The target was a PepSY domain-containing protein from Rhodospirillales. Its binding site spanned one face of a helix and a neighboring loop that runs into a strand. The binder was a nanobody of 114 residues, numbered here sequentially rather than by an antibody scheme.

Target sequence: MTGRILRCATLALCGALMALPAAGPARADDDDCRGGGISRAQAIQIARSLGMVRVQEVECDDDEWEVEGRDPAGREMEVEIDRRTGRVIEVERD

Starting nanobody: QVQLVESGGGLVQAGGSLRLSCAASGSISNYIEEGWYRQAPGKQRELVAAIHNERYIIYADSVKGRFTLSRDNAKNTVYLQMNSLKPEDTAVYYCNVFRSNHYWGQGTQVTVSS

This is the structural model for those sequences.
Amino acid sequence: MTGRILRCATLALCGALMALPAAGPARADDDDCRGGGISRAQAIQIARSLGMVRVQEVECDDDEWEVEGRDPAGREMEVEIDRRTGRVIEVERD
Amino acid sequence: QVQLVESGGGLVQAGGSLRLSCAASGSISNYIEEGWYRQAPGKQRELVAAIHNERYIIYADSVKGRFTLSRDNAKNTVYLQMNSLKPEDTAVYYCNVFRSNHYWGQGTQVTVSS
Repeated sequence: MTGRILRCATLALCGALMALPAAGPARADDDDCRGGGISRAQAIQIARSLGMVRVQEVECDDDEWEVEGRDPAGREMEVEIDRRTGRVIEVERD
Repeated sequence: QVQLVESGGGLVQAGGSLRLSCAASGSISNYIEEGWYRQAPGKQRELVAAIHNERYIIYADSVKGRFTLSRDNAKNTVYLQMNSLKPEDTAVYYCNVFRSNHYWGQGTQVTVSS
């Protein structure tokens, strides 16, 4: 019983990363962006002021904050914000 | 097409006050964001204060408690009251409205001397 396979090298090929770790969900968080510009907390504040009442995910993708959540009617919404300036790039709703 | 006319900038001593005005030529009742950005020499333009969905006001952390954003719907005009000004507030201040595109004024210089 070899149940001690680590997730980073799953798969009997520890010298190389392996087949499919069935580990927890892959996600991109604000850790993908370096500091500078507006903070994660400010991005959330902007999204909330635009009508997001429940924040579900916050992601920084290069030069943009992407804040996903729900509006008061429960509809999904996404706000894209220029990380350096705080400028709202786009507001999408389903 | 929206045209924005800014006024109220100038030179002021630290601790002083200025009031910026932005008059819009079109209706601003349909804008998702309306407010002010600023750009200091050698820096990128940054948000100062904005009204979102005609209701919610947000401020940059650096100006909270000192600046007040307000709107006069009858005049189609947005105001930025700037109190307790500091030399680091020196910048060109730009009026902005956003619906699907950002529209910018020409900018007004604010200079705060120590």

All structures and binding outcomes were computed, and none was checked by experiment.

At the start, the binder's CDR2 lay along the target helix from Gln45 to Leu50, while CDR3 and the framework met the target loop from Arg84 to Val88. Each round changed the incumbent, the best design up to that point.

## Round 1: positions 56 and 58

Tyr56Trp with Ile58Phe was predicted to be unfavorable for binding. In CDR2, Tyr56 had rested on target Ser49, and Ile58 on target Gln45 and Ile46. Two larger side chains may have crowded the helix, but the variant could not be placed reliably, and the starting design stayed.

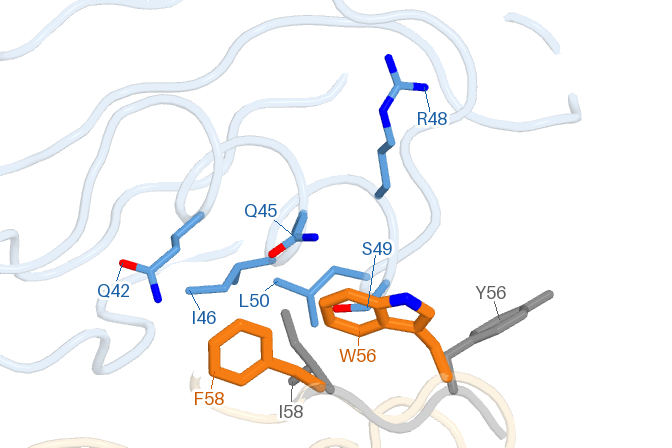
Ile58Phe and Tyr56Trp, laid onto the earlier pose near target Gln45, Ile46 and Ser49, with old side chains gray, new ones orange and target residues blue. The close-ups each come from a single predicted structure, whose polar contacts are dashed; some don't hold up in repeat predictions, and the text doesn't count them.

## Round 2: positions 56 and 98

As far as binding went, Tyr56Trp with Phe98Gln was computed to be detrimental. Besides enlarging the ring beside target Ser49, it put a polar amide where CDR3's Phe98 had covered target Val88. Either change could have unsettled the complex, whose geometry became uncertain. Neither was kept.

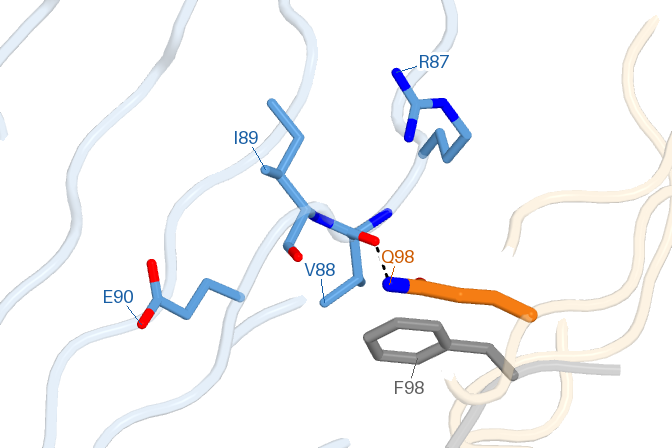
Phe98Gln beside target Arg87, Val88 and Ile89.

## Round 3: positions 53, 58 and 98

For the Asn53Asp, Ile58Phe and Phe98Val variant, predicted affinity fell. Asn53 in CDR2 had hydrogen-bonded to the backbone of target Leu50, and aspartate lacks its side-chain donor. The other changes added bulk at the helix and removed it at target Val88. No dependable pose emerged to distinguish these effects, and the incumbent stood.

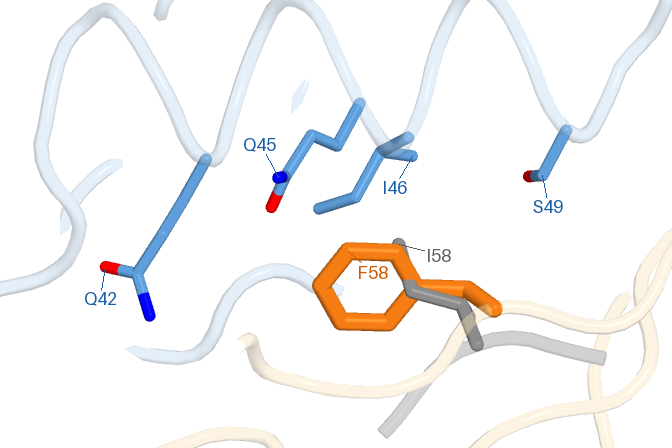
Ile58Phe near target Gln45, Ile46 and Ser49.

## Round 4: positions 58 and 102

Ile58Leu with His102Asp weakened modelled binding relative to the incumbent. His102 in CDR3 had lain against target Arg87 and hydrogen-bonded to the backbone of target Val88. Aspartate might seem a natural partner for arginine, but it gave up the ring, while leucine reshaped the helix contact. The variant had no trustworthy pose and was dropped.

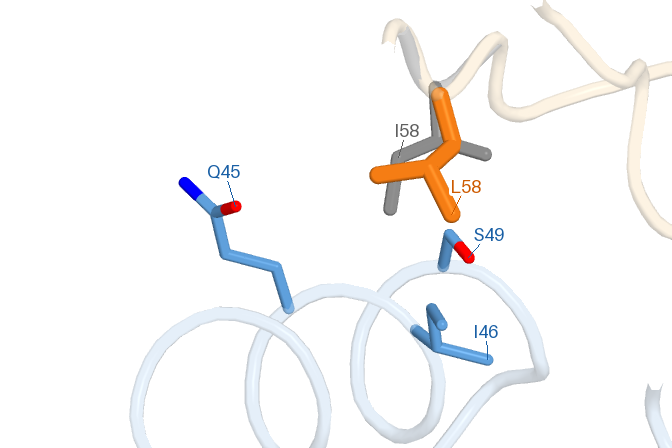
Ile58Leu, laid onto the earlier pose beside target Gln45, Ile46 and Ser49.

## Round 5: positions 33 and 53

Glu33Leu with Asn53Arg was predicted to be unfavorable for binding. Glu33 in CDR1 had only grazed target Val88, and Asn53 had bonded to the target's Leu50 backbone. A long arginine may have fitted poorly there, but the unresolved pose left the cause open. The starting design remained the incumbent.

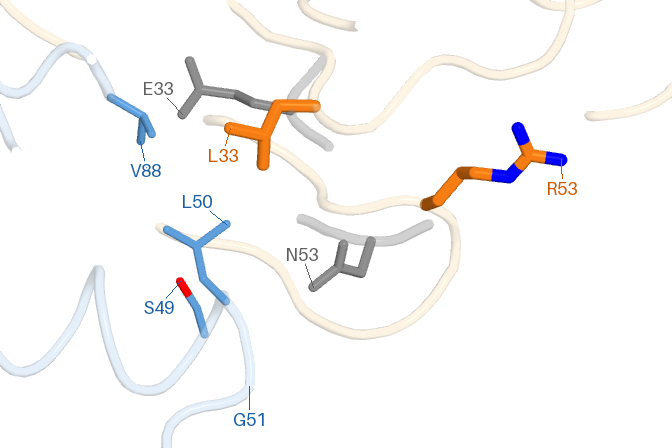
Glu33Leu and Asn53Arg, laid onto the earlier pose near target Ser49, Leu50 and Val88.

## Round 6: positions 33 and 52

In terms of binding, Glu33Val with His52Tyr was computed to be highly beneficial, and both changes were carried forward. Val33 packed against target Val88, replacing a charge beside that nonpolar side chain. In CDR2, His52 had hydrogen-bonded to target Ser49 and touched Ser49 and Leu50. Tyr52 instead lay on target Ile46 and Val88 and hydrogen-bonded to the Gly86 backbone, bridging helix and loop.

The whole pose shifted. Binder Ile32 gained contact with target Leu50, binder Tyr37 with target Thr85, and binder Arg45 made a backbone hydrogen bond to target Arg84. Binder Leu47 and Asn53 lost their hydrogen bonds, and Tyr56 left target Ser49. Neither change alone could be credited with the gain.

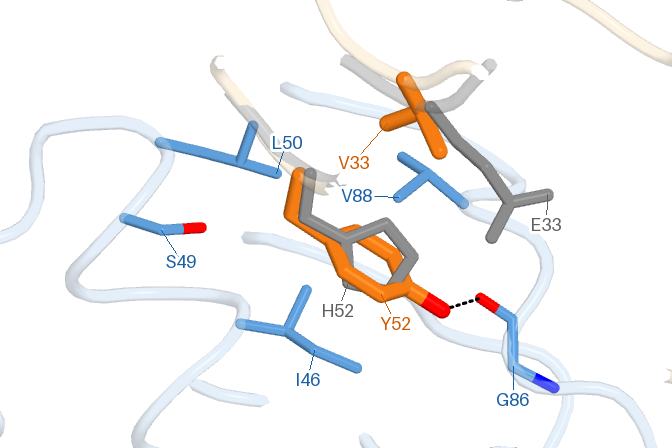
His52Tyr and Glu33Val near target Ile46, Gly86 and Val88, with the old binder laid onto the new pose.

## Round 7: position 52

For the Tyr52Phe variant, predicted affinity fell sharply. The change preserved the ring that had covered target Ile46 and Val88 and removed only the hydroxyl, yet the complex could no longer be modelled with confidence. This suggested that the hydrogen bond to the target's Gly86 backbone anchored the pose. Tyr52 stayed.

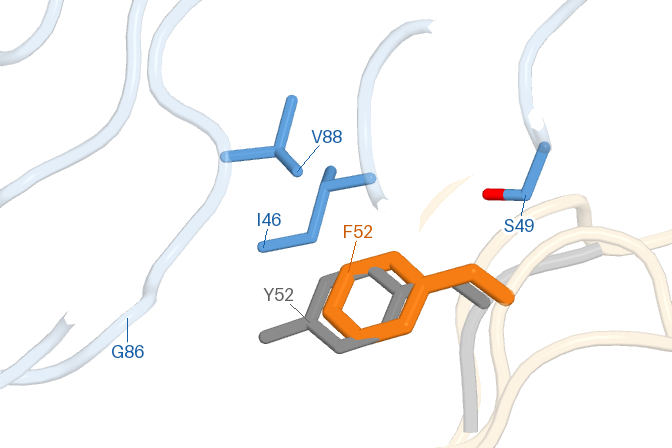
Tyr52Phe among target Ile46, Gly86 and Val88.

## Round 8: position 33

Val33Met improved modelled binding and gave a new incumbent. Valine had touched only target Val88, whereas methionine reached both Val88 and Arg87. Binder Asn53 also came to rest on target Leu50. The longer, flexible side chain probably covered more of the loop, since an arginine's hydrocarbon stem offers packing surface too.

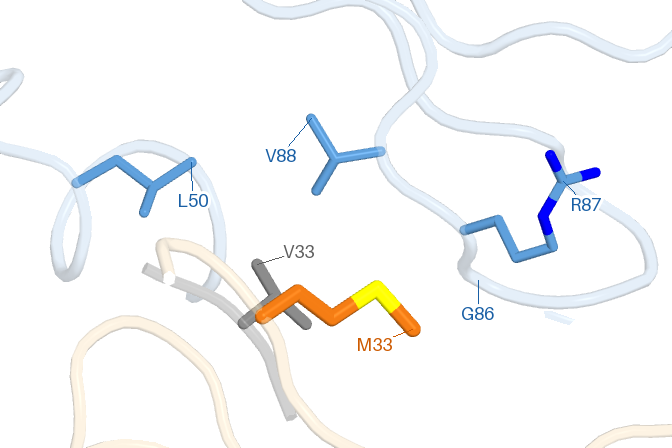
Val33Met against target Arg87 and Val88.

## Round 9: positions 55 and 98

Arg55Ile with Phe98Tyr was predicted to be roughly neutral for binding. In CDR2, Arg55's hydrogen bond to the backbone of target Ser49 gave way to isoleucine packing on the same residue. Tyr98 covered target Val88 as phenylalanine had. The exchanges appeared even, and neither was adopted.

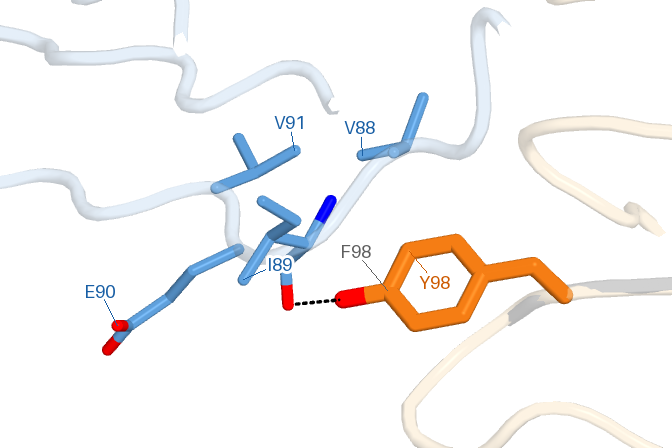
Phe98Tyr beside target Val88, Ile89, Glu90 and Val91.

## Round 10: positions 32, 56 and 98

Where binding was concerned, the combination of Ile32Val, Tyr56Ile and Phe98Leu was computed to be severely detrimental. Ile32 in CDR1 had touched target Leu50 and Val88, Tyr56 now lay on target Gln45 and Ile46, and Phe98 covered Val88. All three replacements were smaller, so lost packing plausibly explained the failure to find a convincing pose. The incumbent was retained.

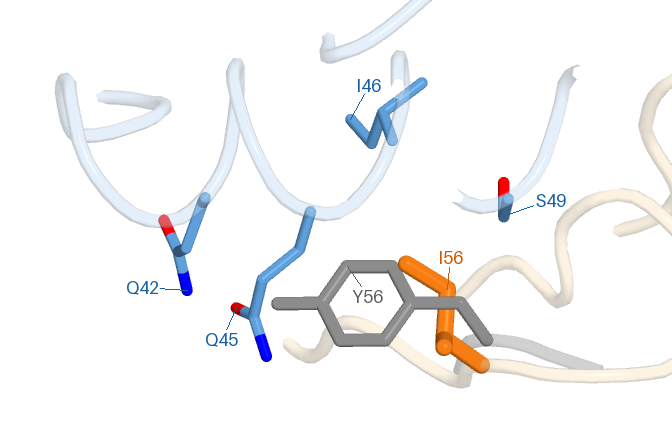
Tyr56Ile near target Gln45, Ile46 and Ser49.

## Round 11: positions 32, 54 and 55

For the Ile32Leu, Glu54Asp and Arg55Ile variant, predicted affinity rose, and all three changes were kept. Leu32 held on to target Leu50 but let go of Val88. Position 54 in CDR2 made no lasting contact with either side chain, and Ile55 again traded a hydrogen bond for packing on target Ser49. These contacts did not explain the gain.

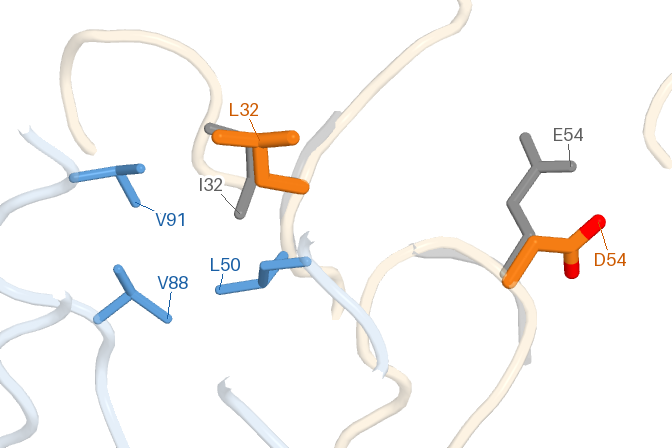
Ile32Leu and Glu54Asp, with target Leu50, Val88 and Val91.

## Round 12: positions 30 and 98

Asn30Arg with Phe98Tyr left modelled binding about unchanged. Position 30 in CDR1 had no persistent target contact before or after, and either ring at 98 lay on target Val88. With the contacts essentially the same, the incumbent kept its place.

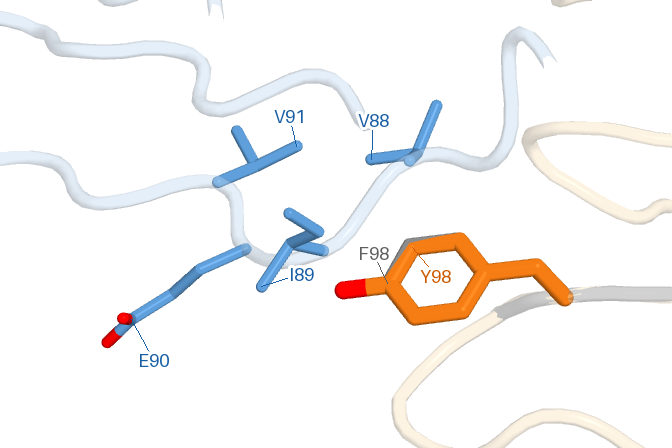
Phe98Tyr alongside target Val88 through Val91.

## Round 13: positions 52 and 55

Tyr52His with Ile55Leu was predicted to be strongly unfavorable for binding. Histidine was probably too short to reproduce tyrosine's link to the target's Gly86 backbone while covering Ile46 and Val88. Leucine altered the side chain resting on target Ser49, but its effect could not be separated. The pose became unreliable, and both changes were discarded.

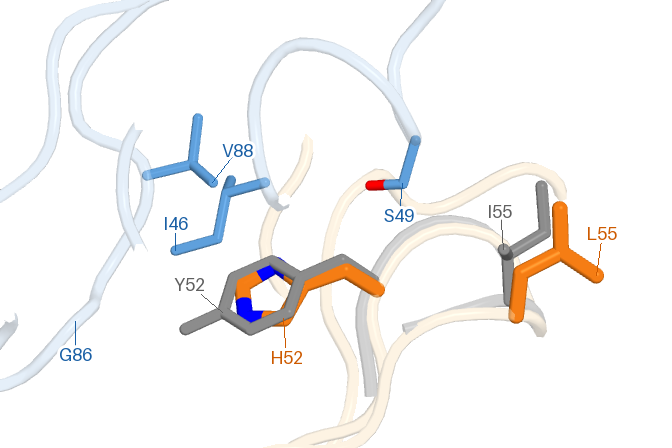
Tyr52His and Ile55Leu, laid onto the earlier pose near target Ile46, Ser49 and Gly86.

## Round 14: positions 53 and 98

As for binding the target, Asn53Asp with Phe98Glu was computed to be very detrimental. Asn53 by now touched target Ser49 and hydrogen-bonded to its backbone, while Phe98 covered target Val88. Carboxylates would be expected to suit neither a backbone carbonyl nor a nonpolar patch. No credible placement was found, and the incumbent stayed.

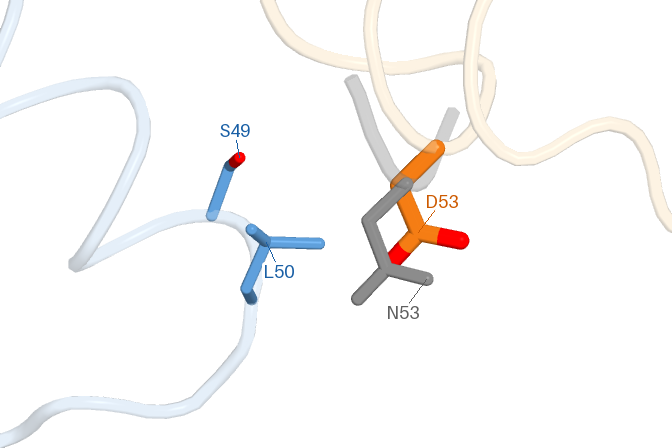
Asn53Asp beside target Ser49 and Leu50.

## Round 15: position 52

For the Tyr52His variant, predicted affinity dropped steeply. Restoring the original histidine was enough by itself to leave the pose undefined, so Ile55Leu was not needed to explain round 13. The bridge from target Ile46 to Gly86 and Val88 apparently required both tyrosine's reach and its hydroxyl. Tyr52 was kept.

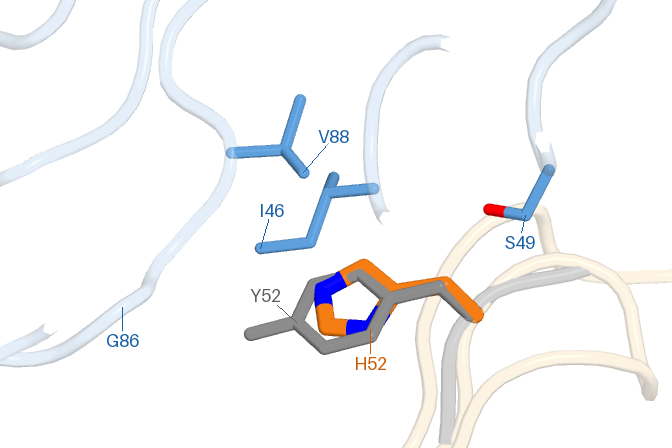
Tyr52His near target Ile46, Gly86 and Val88.

## Round 16: positions 58, 98 and 102

Together, Ile58Leu, Phe98Tyr and His102Ser left modelled binding about level. Tyr98 extended along the target from Val88 to Val91 and hydrogen-bonded to the Val91 backbone. Ser102 bonded to target Arg87, giving up histidine's packing there and its bond to the Val88 backbone. Binder Tyr37 gained a hydrogen bond to the Arg87 backbone, and binder Asn96 packed on that arginine.

However, Leu58 only brushed target Ile38, Gln42 and Ile46, where isoleucine had packed, and binder Leu32 lost target Leu50. Gains on the loop and strand seemed to cancel losses on the helix, and the incumbent stood.

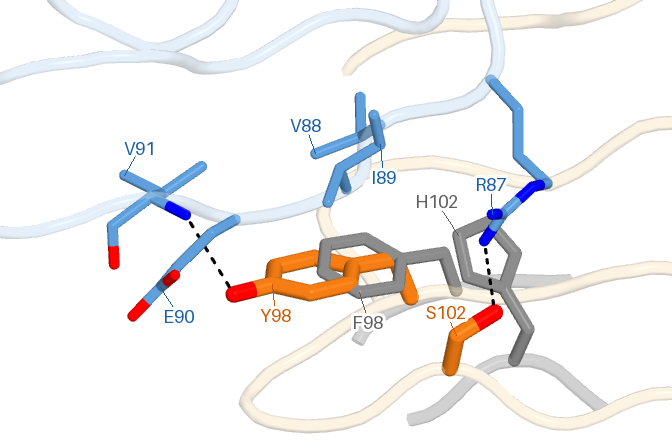
Phe98Tyr and His102Ser along target Arg87 through Val91.

## The final design

The best design came from round 11 and differed from the start by Ile32Leu, Glu33Met, His52Tyr, Glu54Asp and Arg55Ile. It was predicted to bind far better than the starting nanobody, with a confidently modelled interface.

Final nanobody: QVQLVESGGGLVQAGGSLRLSCAASGSISNYLMEGWYRQAPGKQRELVAAIYNDIYIIYADSVKGRFTLSRDNAKNTVYLQMNSLKPEDTAVYYCNVFRSNHYWGQGTQVTVSS

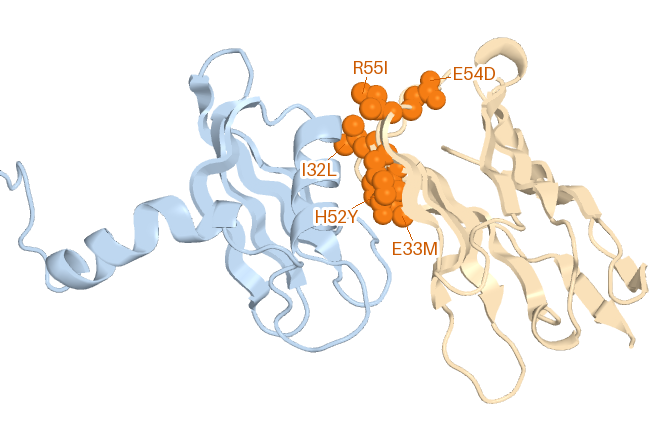
The whole final complex, with the target pale blue, the binder pale orange and side chains that differ from the start as orange spheres.

## What the target wanted

Above all, the predictions favored tyrosine at binder position 52, with its ring on target Ile46 and Val88 and a hydrogen bond to the Gly86 backbone. They preferred methionine to valine at 33, reaching across target Arg87 and Val88, and accepted either phenylalanine or tyrosine at 98.

Along the target helix, the favored design kept nonpolar or aromatic side chains at binder positions 32, 55, 56 and 58, with asparagine at 53 bonding to the target's Ser49 backbone. Binder Tyr37, Arg45, His102 and Trp104 held the target loop.

The clearest changes to avoid were phenylalanine or histidine at 52. Nonaromatic residues at 98, charges at 53, replacements for Tyr56 and phenylalanine at 58 also accompanied weaker predicted binding, though only in combinations, so the evidence against each was less certain.